The target is a 2'-5'-oligoadenylate synthetase 1 domain-containing protein from Amniota.

Target sequence: MIHWFKTSFANSTEENKFPRLPSSYTVELLTIHLWELAGKPLLFSLVQGMRAVLKLLVRYAEIEVVWHRHYHPKFPIFVKVKQKHTRPFILDPANPTVNVCDTCNAWDEVALVARHSLLKPLFSGVRAEPPWLFTDDW

Starting minibinder, 86 residues: SKQAMLEGIRGYMKFFRDRLRFSQGMHRWARAQLALVEAAPDSESPEGRAEKQQLRLMIDFFQEDIEDAQEILEFLREKMAEVEAQ

Nothing here rests on binding measurements; every structure and outcome is a computed prediction.

## Variant 1

Basically, F16R + F62L + E64M pushed predicted binding sharply downward. Binder F16 had rested on target F5 and binder F62 on target M50, while binder E64 formed a salt bridge with target K120. The variant could not be placed reliably on the target. Putting a charge against F5 is a plausible cause, but the three changes cannot be separated.

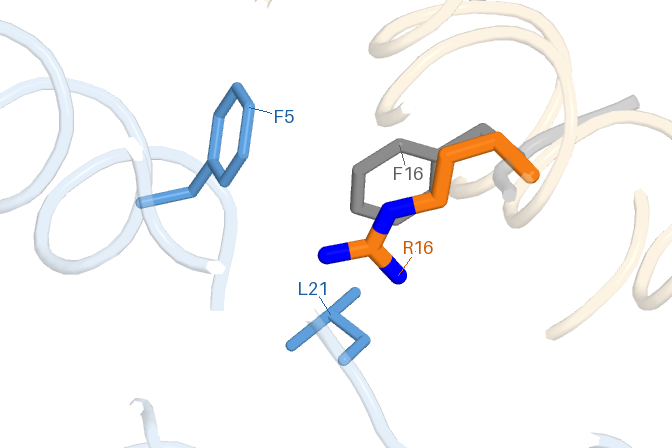
F16R beside target F5 and L21, with the old side chain gray, the new one orange and target residues blue. Throughout, dashed lines are the polar contacts of just the one model drawn; some don't hold up in repeat predictions, and the text doesn't count them.

## Variant 2

For F61Y + D68R + F75L, the interface was predicted to bind far worse than the starting one. Binder F61 had sat among target M50, S117, K120, L122 and F123. Binder D68 had touched target M1 and I2, and binder F75 had covered target F5, K6 and F9. No dependable bound structure emerged to show which disturbance mattered most.

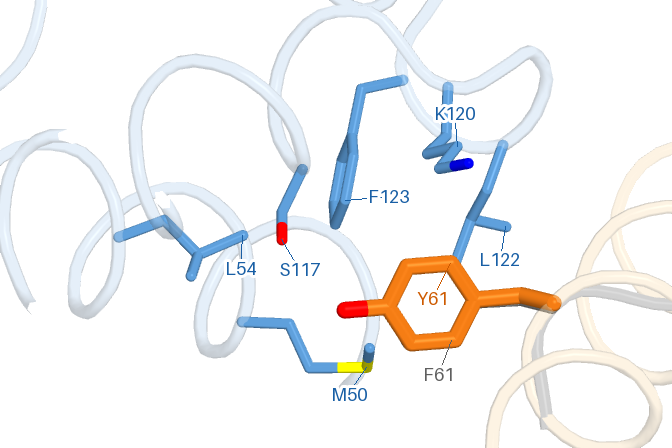
F61Y among target M50, S117, K120, L122 and F123.

## Variant 3

When L76A was introduced, we saw tighter predicted binding, and this became the best design so far. The leucine, on the binder's second helix, had touched target F5 and F9, whereas alanine made no lasting contact. The contacts alone do not explain the gain, though a smaller residue may have eased crowding beside those rings.

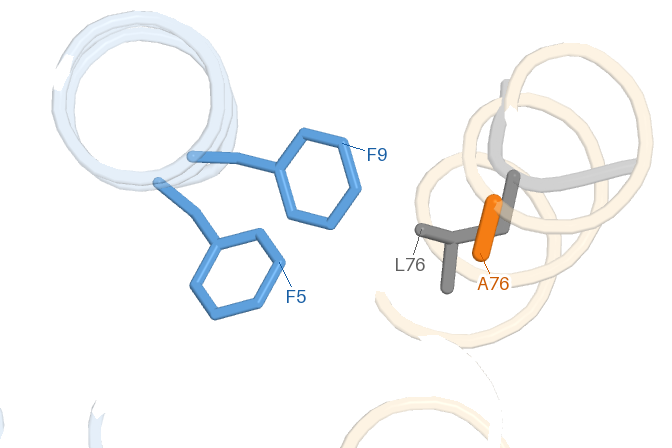
L76A near target F5 and F9.

## Variant 4

Introduced into the best design so far, F15W produced no net change in predicted binding. On the binder's first helix, tryptophan kept the contact with target L21 and added a hydrogen bond to the backbone of target P22, which a phenylalanine ring cannot donate. Binder M5 also reached target T13, but the change was not kept.

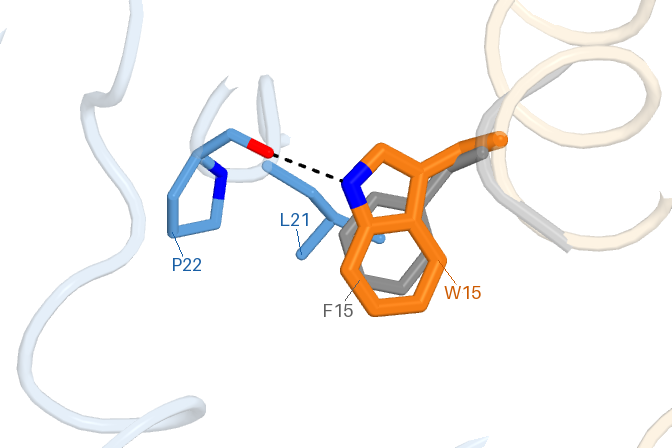
F15W beside target L21 and P22.

## Variant 5

Under F16L + E71K + F75V, the modelled interaction was strongly disfavoured. All three binder positions let go: 16 of target F5 and L21, 71 of target I2 and K6, and 75 of target K6 and F9. Binder Y12 also left target P19. The smaller hydrophobic residues probably could not reach as far as the rings, and lysine put a like charge where a salt bridge to target K6 had been.

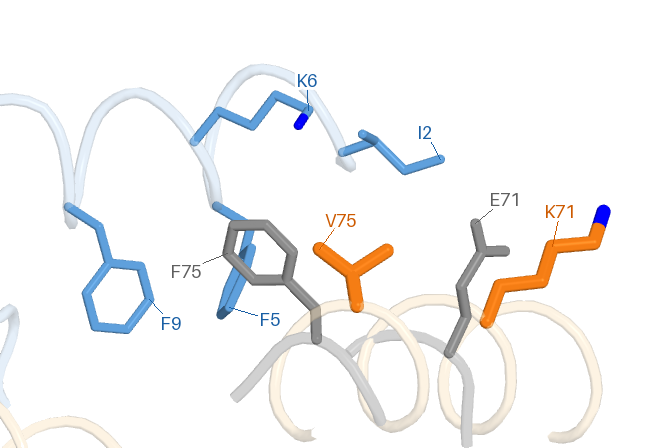
F75V and E71K with target I2, F5, K6 and F9.

## Variant 6

A4E + Y12R + F75Q pushed predicted binding downward. Binder position 4 stayed off the interface. Binder Y12 had lain against target F5, F9 and P19, and arginine held none of them. Glutamine at binder position 75 kept target K6 but lost F9. Likely, these polar replacements were poor partners for an aromatic surface.

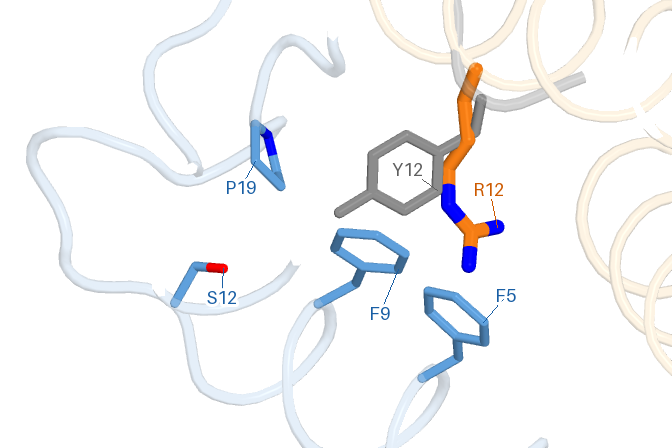
Y12R near target F5, F9, S12 and P19.

## Variant 7

With D65N, the interface was predicted to bind no differently, and the change was set aside. Neither residue at this second-helix position held on to the target, so the charge appeared to matter little. Binder M5 picked up target T13 without evident benefit.

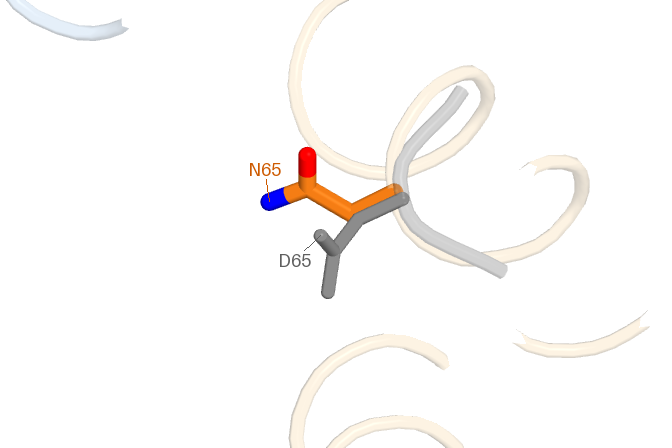
D65N, with no target residue close enough to be drawn.

## Variant 8

When G8A went in, we saw steady predicted binding. Glycine on the binder's first helix had only grazed target F18, and alanine's methyl group made fuller contact. That addition was apparently too little to matter, and the L76A design remained the best so far.

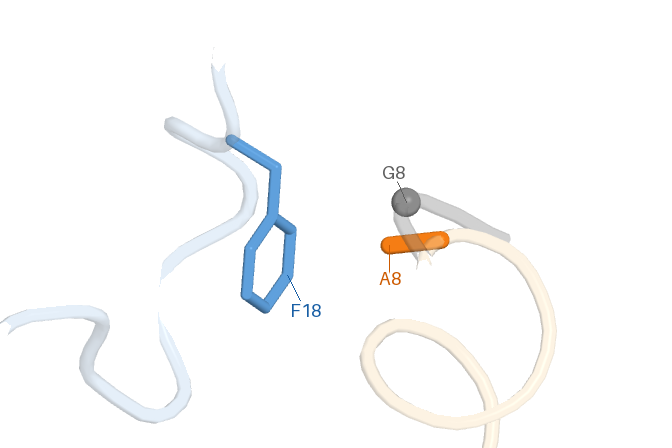
G8A beside target F18.

## Variant 9

Added to the best design so far, G8V + F61Y + F62W produced no net change in computed binding and was not kept. Binder V8 leaned on target F18, and binder W62 retained target M50. Binder Y61 lost target S117 but held M50, K120, L122 and F123. This patch seems to accept other aromatic rings, which suggests that F61Y alone did not account for variant 2.

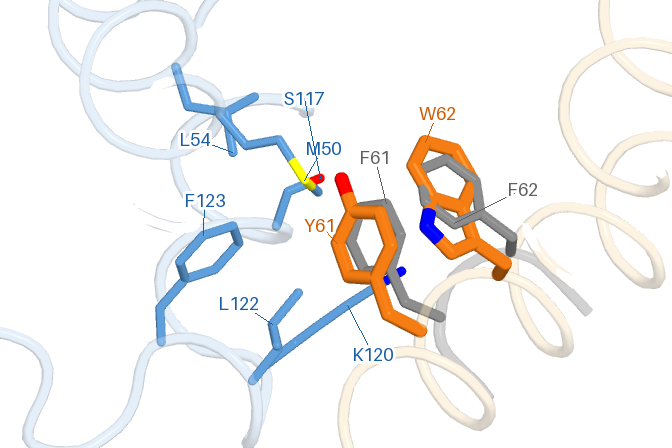
F61Y and F62W among target M50, S117, K120, L122 and F123.

## Variant 10

Under L57Y, interaction with the target was predicted to be heavily disfavoured. The leucine, on the binder's second helix, had nestled against target P121 and L122, and with tyrosine there was no trustworthy bound arrangement. As a lone change, this pins the loss on position 57. Presumably the site suits a compact aliphatic side chain and cannot house a long, rigid ring with a polar tip.

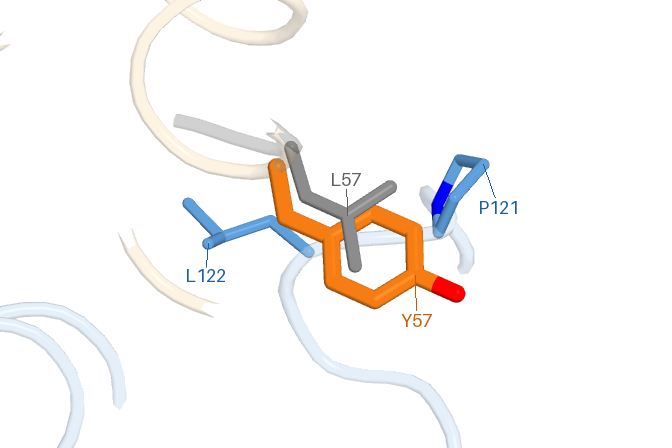
L57Y laid onto the earlier design's pose, beside target P121 and L122.

## Variant 11

Basically, F61M + F62M + I72K drove predicted binding far downward. Binder M61 kept target K120, L122 and F123 but lost M50 and S117, and binder M62 only brushed target M50. Lysine at binder position 72 gave up isoleucine's contacts with target I2 and F5. The binder shifted, and its E71 parted from target I2 and K6. Flexible methionines may fill the patch less well than rings, and a charge at 72 may have compounded that.

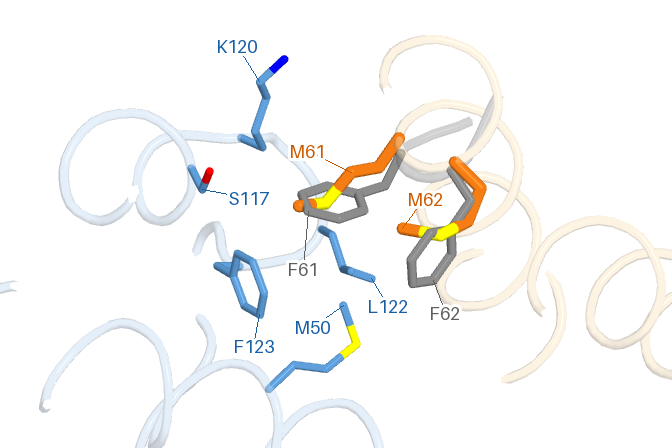
F61M and F62M with target M50, S117, K120, L122 and F123.

## Variant 12

For A4V + M5L + Q54E, the modelled interface bound about as well as before, and nothing was carried forward. Binder position 4 still had no partner, while position 5 traded its contact with target F18 for a faint one with target T13. Binder E54 lay against target V47 as glutamine had, probably because the two have similar shapes.

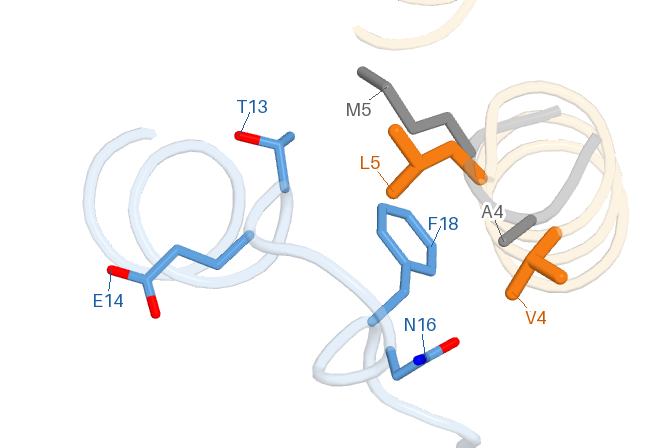
M5L and A4V near target T13, E14, N16 and F18.

## Variant 13

With F15W + E51R + V83A introduced, we saw tighter predicted binding, and all three joined L76A in the best design so far. Binder W15 lay against target L21 and P22 and hydrogen-bonded to the P22 backbone. Binder Y12 gained a hydrogen bond to the backbone of target F5. Binder positions 51 and 83 had no stable target contact before or after. Since F15W alone had been neutral, one or both presumably helped indirectly, though the contacts do not show how.

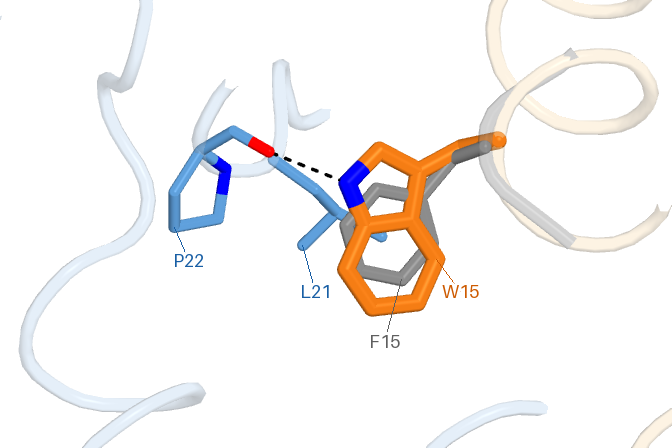
F15W with target L21 and P22.

## Variant 14

Introduced into this new design, M58P produced a large loss in predicted binding. Methionine had spanned target L46 and L122, whereas proline reached only L122. Binder W29 also lost target L46, and binder Y12 lost its hydrogen bond and its contact with target F9. New packing by binder Y12 and F75 around target F5 did not compensate. Proline lacks the backbone NH that a helix relies on, so it probably distorted the second helix as well as shortening the side chain.

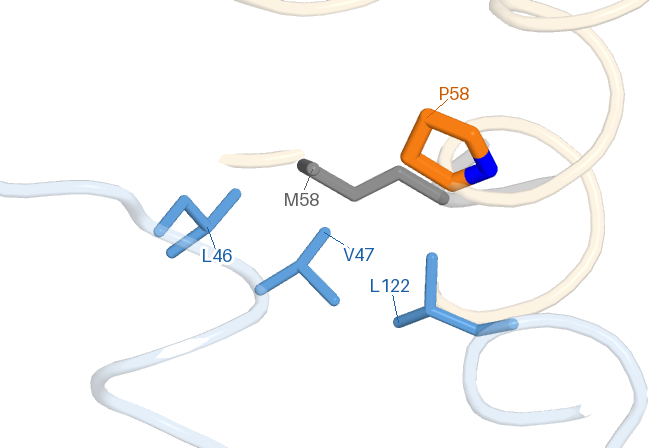
M58P near target L46, V47 and L122.

## Variant 15

Under M5L + R19F + S23D, the predicted interaction was essentially unaffected, so the changes were dropped. Binder F19 reached target M1, which arginine had not been holding, and binder D68 touched it too. Meanwhile, binder L5 only skimmed target T13 and F18, binder M58 left target L46, and binder E71 lost its salt bridge to target K6. Binder position 23 stayed out of contact. The gains and losses may have cancelled.

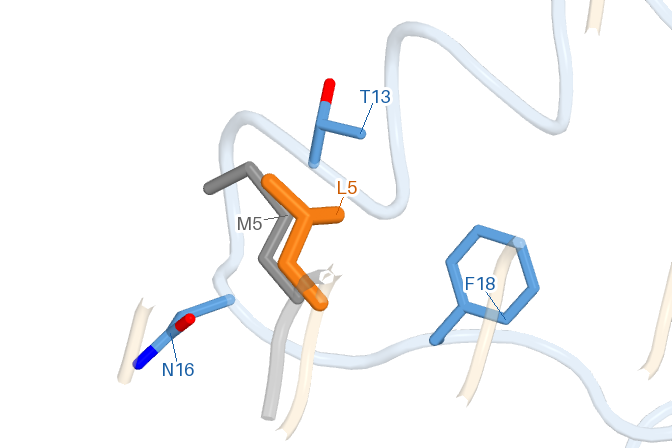
M5L near target T13, N16 and F18.

## Variant 16

F22G + Q54E + M80Q moved predicted binding neither up nor down and was not kept. Binder positions 22 and 80 had no persistent target partner in either form, and position 54 again stayed on target V47. That fits the tolerance for glutamate seen in variant 12.

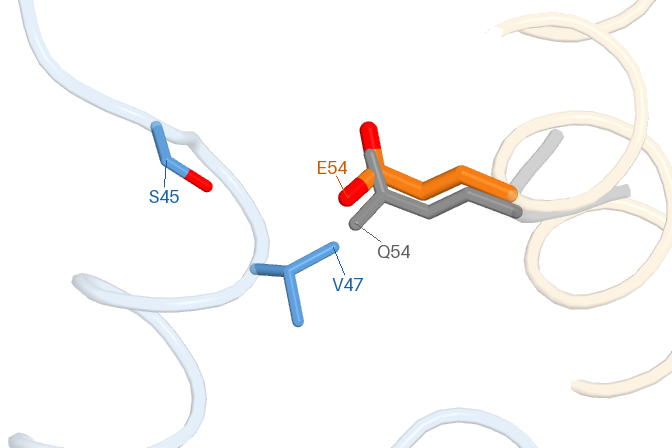
Q54E beside target S45 and V47.

## Variant 17

For Y12L + R19F + D65N, the interface was predicted to bind better, making this the best design so far. Binder Y12 had touched target F9 and P19 and hydrogen-bonded to the F5 backbone. Leucine instead settled among target F5, F18, P19 and L21. Binder F19, D68 and I72 closed around target M1, which binder N65 just grazed, and binder F75 gained target F5. The salt bridge from binder E71 to target K6 was lost.

Broader hydrophobic coverage plausibly outweighed the lost polar bonds. D65N alone and R19F in other company had been neutral, which points toward Y12L or the combination, but Y12L was never tried alone.

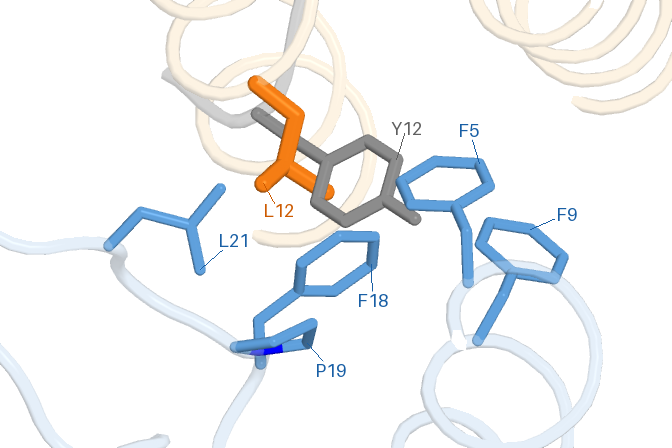
Y12L among target F5, F9, F18, P19 and L21.

## Variant 18

When F16Q + L57Q + F62R went in, we saw much looser predicted binding. Binder F16 had covered target F5 and L21, binder L57 had met target P121 and L122, and binder F62 had rested on target M50. The variant had no convincing placement on the target, probably because polar groups are costly to bury against such nonpolar partners.

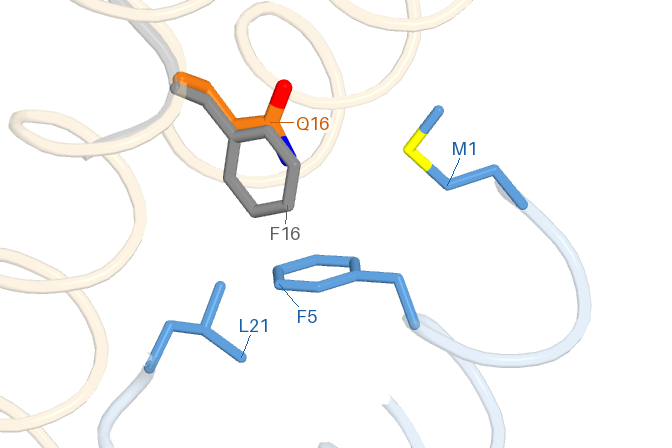
F16Q laid onto the earlier design's pose, near target M1, F5 and L21.

## What the predictions favour

The best design overall was variant 17, predicted to bind far better than the start and with a confidently modelled interface. It carried Y12L + F15W + R19F + E51R + D65N + L76A + V83A.

Final sequence: SKQAMLEGIRGLMKWFRDFLRFSQGMHRWARAQLALVEAAPDSESPEGRARKQQLRLMIDFFQENIEDAQEILEFAREKMAEAEAQ

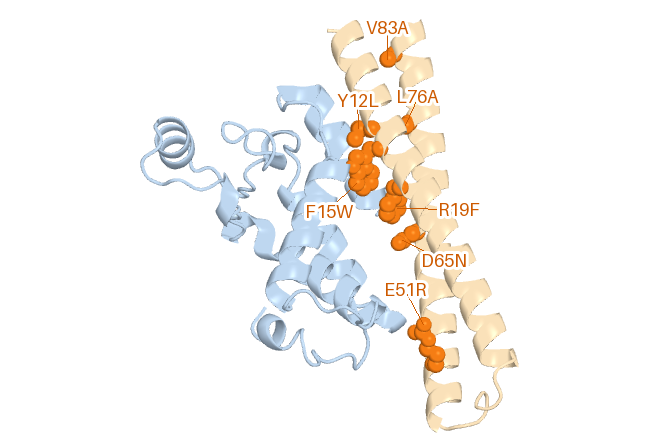
The whole final complex, with the target pale blue, the binder pale orange and the side chains that differ from the start as orange spheres.

The predictions favour hydrophobic coverage of two target regions. Over target M1, I2, F5, F9 and the F18 to P22 loop, they favour aliphatic binder residues at 9, 12 and 72 and aromatic rings at 16 and 75. Binder W15 and F19 extend that coverage, although each was part of a gain only in combination. At binder position 76, alanine is preferred to leucine.

Over target L46, V47, M50 and S117 to F123, they favour leucine at binder position 57, methionine at 58 and aromatic rings at 61 and 62. Binder W29 and Q54 add packing there, and binder E64 pairs with target K120.

The clearest things to avoid are tyrosine at binder position 57 and proline at 58. Grouped changes also argue against strongly polar or charged residues at 12, 16, 62, 72 and 75, and against giving up the rings at 16, 61, 62 and 75. The salt bridge to target K6 appears dispensable, and an extra contact at the edge of the interface does not by itself ensure better predicted binding.